# A nanobody against a bacterial ADP-ribosylation/crystallin J1 protein

The site on this bacterial ADP-ribosylation/crystallin J1 protein posed a problem of mixed chemistry. Its helices presented Y45, I49 and W53 among polar neighbours, while its loops offered acids, aromatic rings and the exposed backbone of A83, G84 and G85. A binder had to cover nonpolar surface without stranding polar groups. All structures and binding effects here were computed, not measured.

Target sequence: MIAPTRLYRPVGEAELALIEAAGWRAFPPRLAEQPIFYPVLNFEYAEQIARDWNSKHEDAGVGYVVEFDLTGDPTGRWPVQIAGGRTHQELWVPAEELDAFNELIDGKIRLSATYREGRMVGKAE

Starting nanobody: QVQLQESGGGLVQPGGSLRLSCAASGSTPYIFNMGWYRQAPGKQREQVATILYTESIEYADSVKGRFTISRDNAKNTVYLQMNSLKPEDTAVYYCNARAFGQAFNNGFSWGQGTQVTVSS

Numbering runs sequentially along each chain, not by an antibody scheme. Mutated positions always belong to the nanobody, and each variant was built on the best design so far.

## CDR1 and CDR2, from the helix to the glycine loop

With F to D at position 32 and N to T at position 33, predicted binding underperformed the starting design, which was kept. No reliable pose emerged. F32 had lain against target Y45, Q48, I49 and H88, and N33 had hydrogen-bonded to the target's A83 backbone. A carboxylate probably suited that largely nonpolar patch poorly.

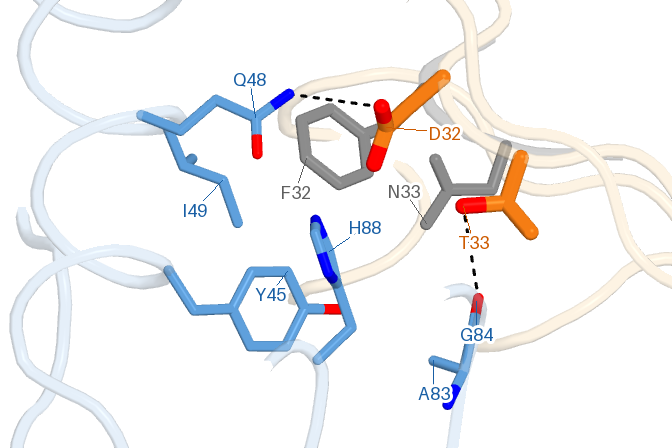
F to D at position 32 and N to T at position 33 near target Y45, I49 and A83, with old side chains gray, new ones orange and target residues blue. These views use one predicted model apiece and draw its polar contacts as dashes; only those that persist from model to model count as bonds in the text.

Calculations indicated that Y to F at position 30 with E to W at position 58 favored complex formation, and both were carried forward. F30 kept target W53 but left H57. W58 traded a hydrogen bond to the target's R86 backbone for packing on G84 and G85. Glycines leave their backbone exposed, plausibly a good seat for a flat ring.

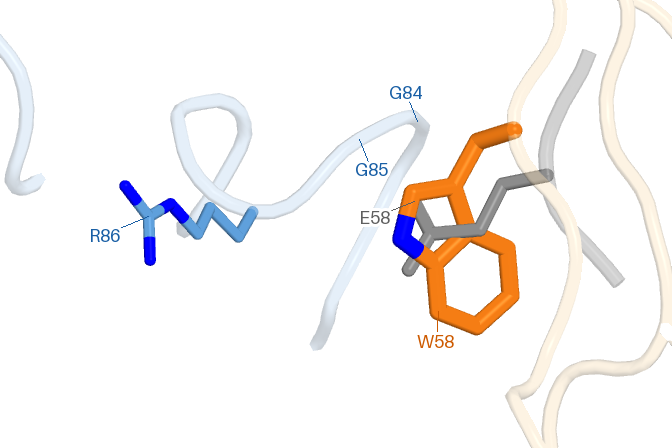
E to W at position 58, beside target G84, G85 and R86.

## CDR3 and the target's aromatic residues

Predicted affinity after F to R at position 100 and N to Q at position 106 stood below that of the best design so far. R100 kept target W53 and formed a salt bridge with E90, but lost I49, while Q106 only grazed Y38. Binder R98 also lost its hydrogen bond to target Y45, and F32 lost Q48 and H88. The new charge pair apparently could not repay these losses.

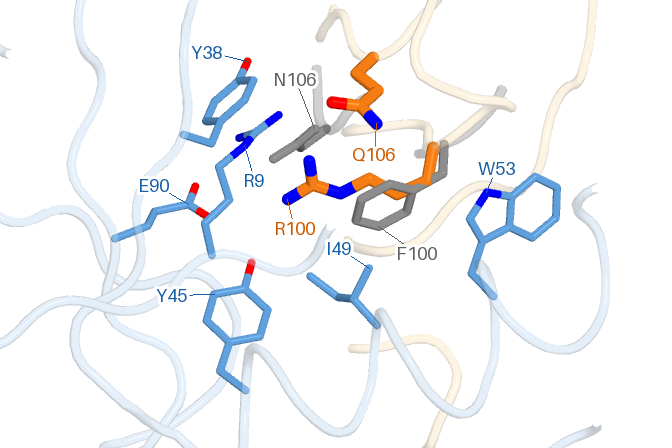
F to R at position 100 and N to Q at position 106, with target Y38, I49, W53 and E90.

Y to A at position 53, G to L at position 107 and F to T at position 108 were expected to weaken binding greatly. The variant could not be placed confidently. It removed two rings, Y53 from target D52 and F108 from target W92, and added bulk near Y38; any of these could have been responsible.

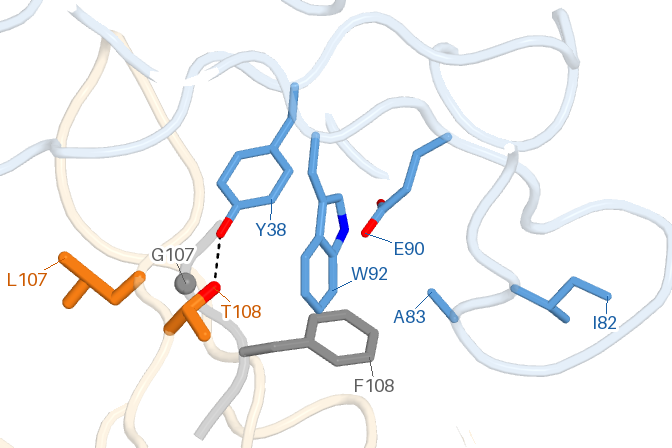
G to L at position 107 and F to T at position 108, near target Y38 and W92.

The variant with R to L at position 98, A to I at position 103 and G to P at position 107 fell far behind in predicted binding. Its pose was uncertain. R98 had packed on target Y38, hydrogen-bonded to Y45 and paired with E90, and leucine could supply neither polar interaction. The other two positions had made little contact, although proline may have distorted the loop.

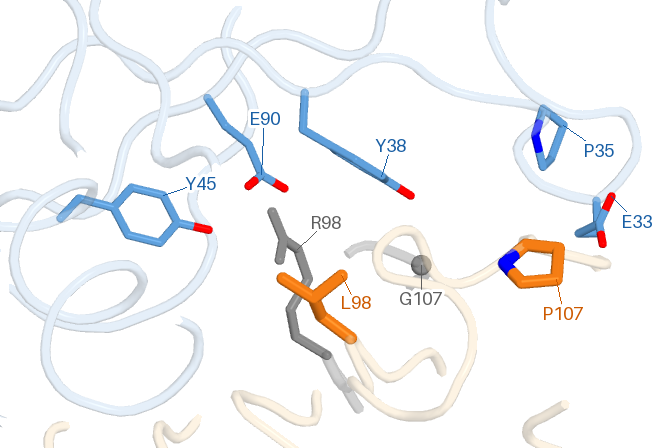
R to L at position 98 and G to P at position 107, near target Y38, Y45 and E90.

In the calculations, F to G at position 32, R to G at position 98 and N to G at position 105 strongly disfavored complex formation. No dependable pose remained. Stripping away the well-connected F32 and R98 side chains probably mattered more than losing the peripheral N105.

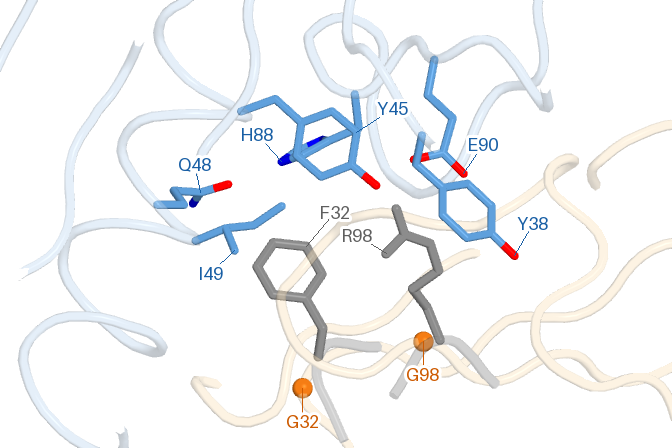
F to G at position 32 and R to G at position 98, laid onto the earlier pose, with target Y45, I49 and E90.

## The helical face from Y45 to W53

Modelled affinity after F to L at position 32 and G to L at position 101 was about level with the best design so far, which was retained. L32 still covered target Y45 and I49, though not Q48 or H88, suggesting that a smaller hydrophobe could serve. L101 hardly reached target W53. Elsewhere, P29 and N33 gained packing while W58 lost it.

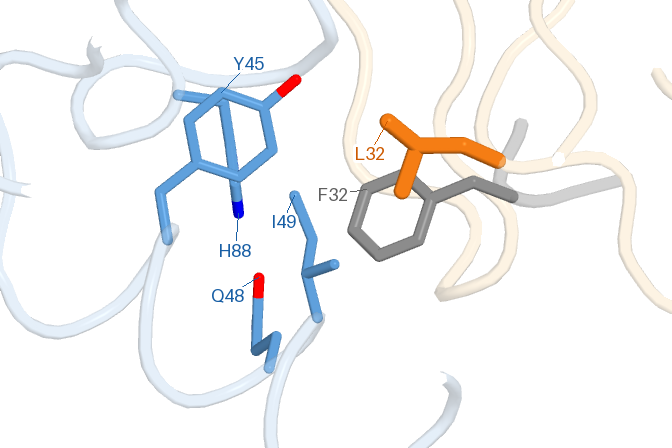
F to L at position 32, with target Y45, Q48, I49 and H88.

F to Y at position 32, Y to R at position 53 and G to K at position 101 were expected to weaken binding sharply. No convincing pose was found. The added hydroxyl may have fitted badly near target Y45 and I49. Arginine might have paired with target D52, but it also brought positive charge near target R51.

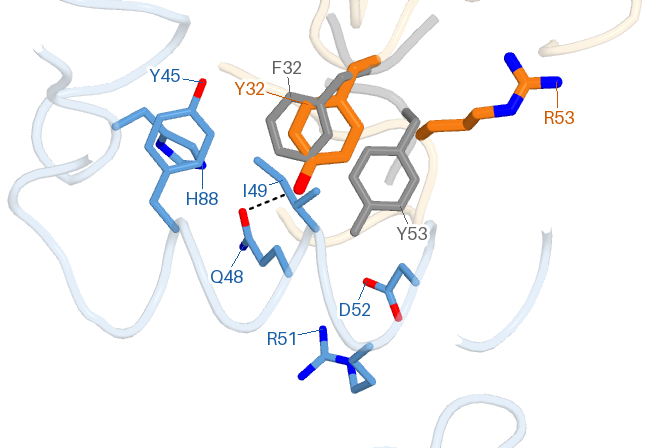
F to Y at position 32 and Y to R at position 53, near target I49, R51 and D52.

With F to E at position 32 and Y to V at position 53, predicted binding greatly underperformed the best design so far. The pose was again unresolved. Glutamate put charge where a hydrophobe had sat, and valine could not hydrogen-bond to target D52.

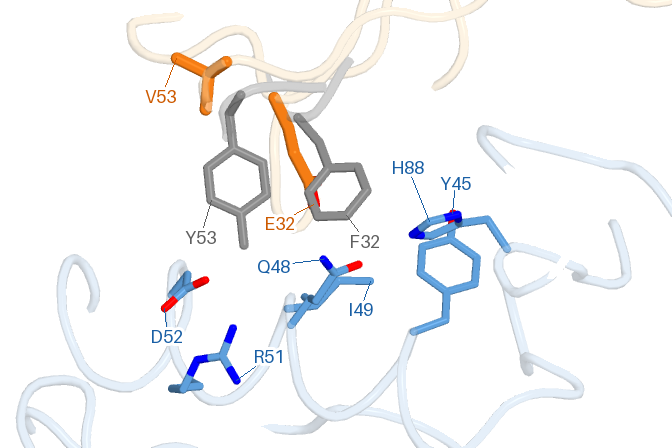
F to E at position 32 and Y to V at position 53, laid onto the earlier pose, with target Y45, I49 and D52.

Calculations indicated that Y to H at position 53 with G to S at position 101 was roughly neutral toward complex formation, and the variant was not adopted. H53 reproduced both the packing and the hydrogen bond with target D52, suggesting that another ring with a donor could substitute. S101 only brushed target W53.

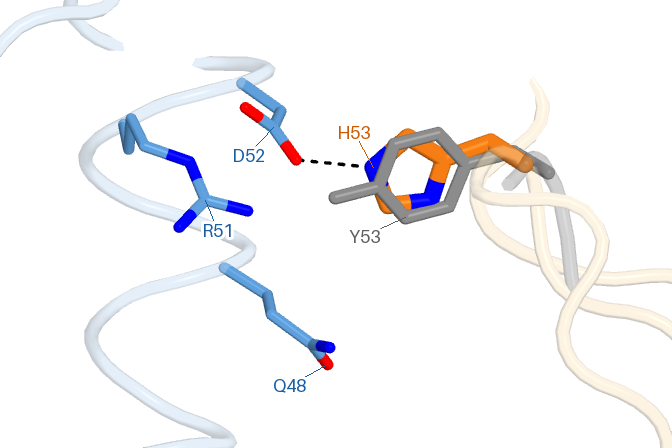
Y to H at position 53, beside target Q48, R51 and D52.

Predicted affinity after F to D at position 30 and F to Y at position 32 stood below that of the best design so far. The pose was unreliable. Aspartate removed the ring lying on target W53 and may have been repelled by D52, so the tyrosine's own effect remained unknown.

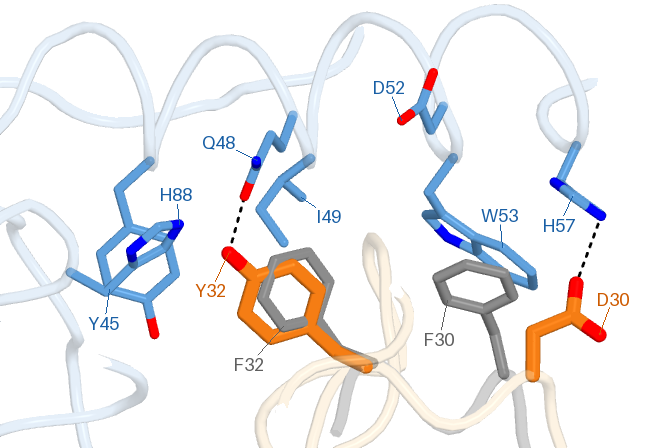
F to D at position 30 and F to Y at position 32, near target Y45, D52 and W53.

## The polar rim and flanking loops

N to L at position 33 and Q to K at position 102 were expected to improve binding, and both were kept. L33 replaced a backbone hydrogen bond with packing on target A83. Q102 had scarcely met target W53, whereas K102 formed a salt bridge with D59. Binder Y53 also gained packing on target Q48.

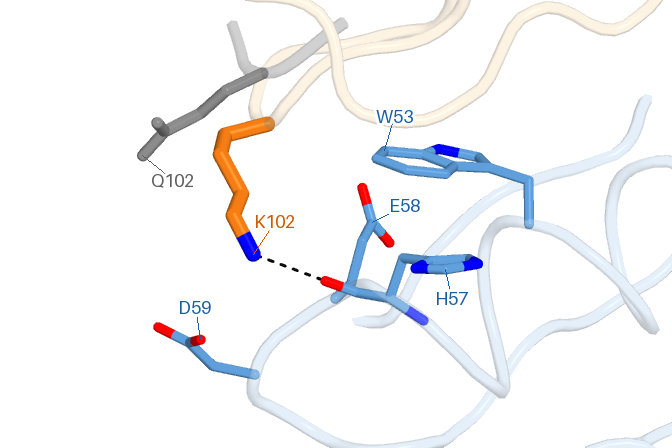
Q to K at position 102, with target W53, H57, E58 and D59.

The variant with T to D at position 54, G to S at position 101 and N to G at position 105 outperformed the best design so far in predicted binding and replaced it. D54 turned a glancing contact with target Q48 into a hydrogen bond, while S101 and G105 stayed marginal. Binder F30 and N106 gained target H57 and Y38, respectively, and F108 lost A83. The hydrogen bond was a plausible contributor but was not tested alone.

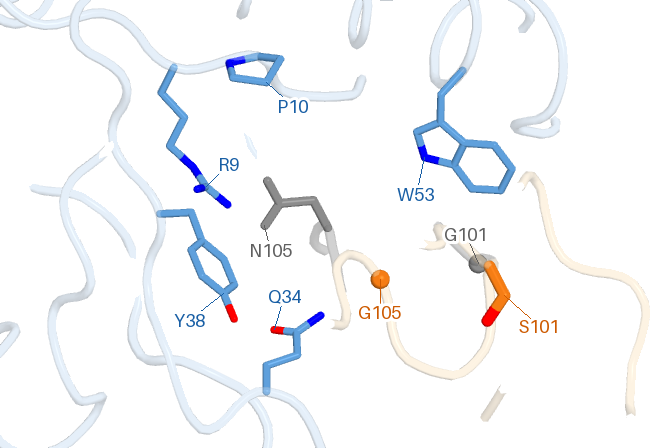
G to S at position 101 and N to G at position 105, near target Q34, Y38 and W53.

By calculation, Y to P at position 53 with S to N at position 101 strongly disfavored complex formation. Proline gave up the packing on target Q48 and D52 and the hydrogen bond to D52. Framework Q47 also lost its bond to the target's G84 backbone. N101 remained marginal, pointing to position 53 as the likelier cause.

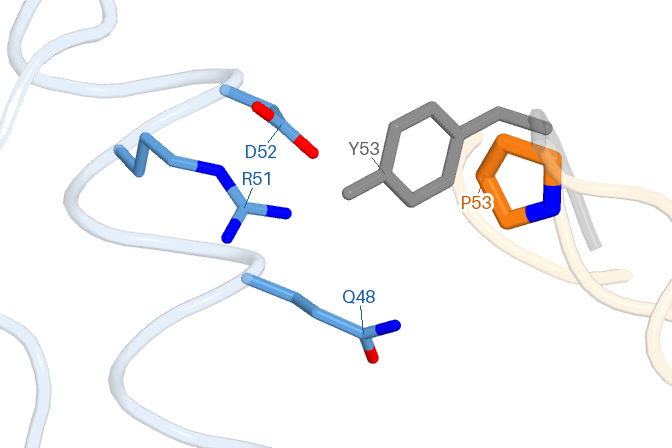
Y to P at position 53, beside target Q48, R51 and D52.

Computed affinity after A to R at position 103, G to S at position 107 and F to I at position 108 stood above that of the best design so far, and all three were carried forward. Where alanine had only skimmed target E33, R103 packed and formed a salt bridge, and its backbone hydrogen-bonded to Q34. I108 kept target W92 and added Y38, which binder R98 released. S107 made no lasting contact.

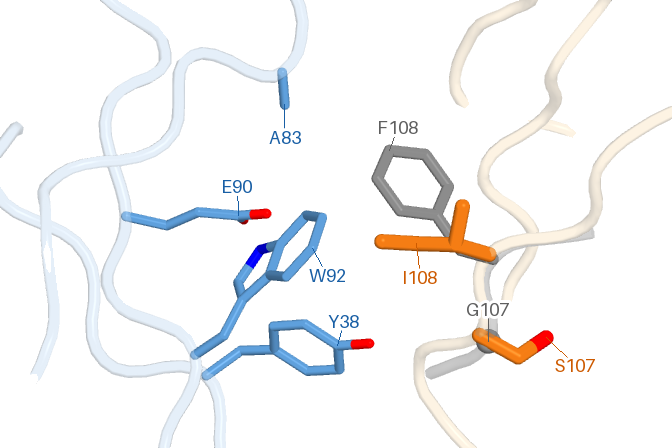
G to S at position 107 and F to I at position 108, near target Y38 and W92.

L to R at position 33, R to Y at position 98 and F to L at position 104 were expected to weaken binding greatly. R33 took over R98's bonds to target Y45 and E90, Y98 packed on Y38, and L104 stayed on E33. Some contacts lapsed, including binder F30 with target D52, but the changes did not readily explain so large a drop.

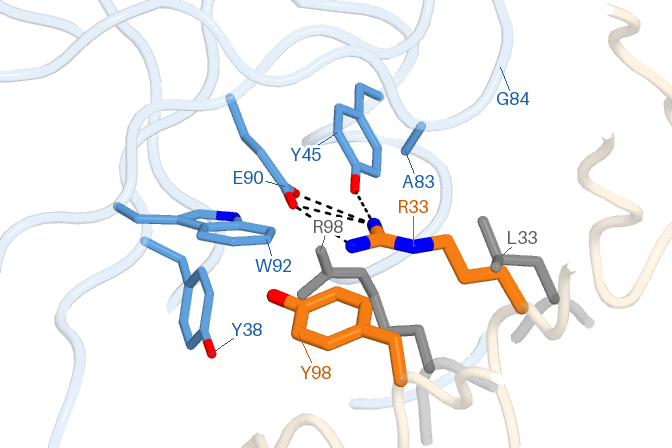
L to R at position 33 and R to Y at position 98, with target Y38, Y45 and E90.

## What the target asked of a binder

The best design overall was the one that introduced R103, S107 and I108. It had a confidently modelled interface and was predicted to bind far better than the start.

Final nanobody: QVQLQESGGGLVQPGGSLRLSCAASGSTPFIFLMGWYRQAPGKQREQVATILYDESIWYADSVKGRFTISRDNAKNTVYLQMNSLKPEDTAVYYCNARAFSKRFGNSISWGQGTQVTVSS

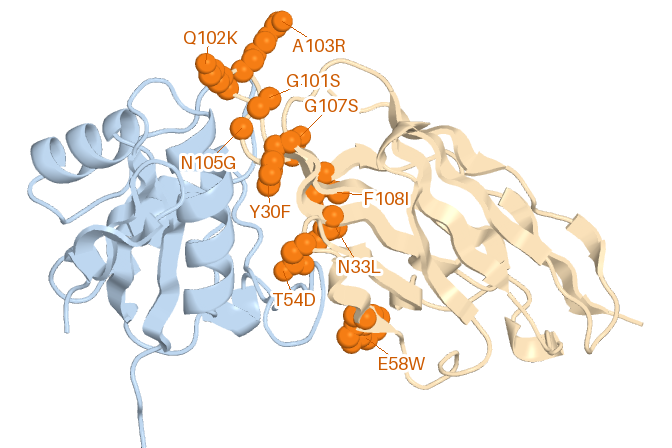
The final complex, with the target pale blue, the binder pale orange and side chains that differ from the start as orange spheres.

The predictions favored hydrophobes at binder positions 30, 32 and 100 over the target's Y45, I49 and W53, and a hydrogen-bonding ring at 53 against target D52. On the target's loops they favored L33 on A83, W58 on G84 and G85, and I108 on Y38 and W92. Binder R98, K102 and R103 met target E90, D59 and E33, respectively, and binder D54 hydrogen-bonded to target Q48.

Variants fared worse with acids at 30 or 32, glycine or tyrosine at 32, arginine at 100, a residue other than tyrosine or histidine at 53, or any replacement of R98. Because mutations always came in groups, these were patterns rather than isolated effects. Overall, the predictions favored preserving the hydrophobic centre and R98 while adding complementary charges at the rim.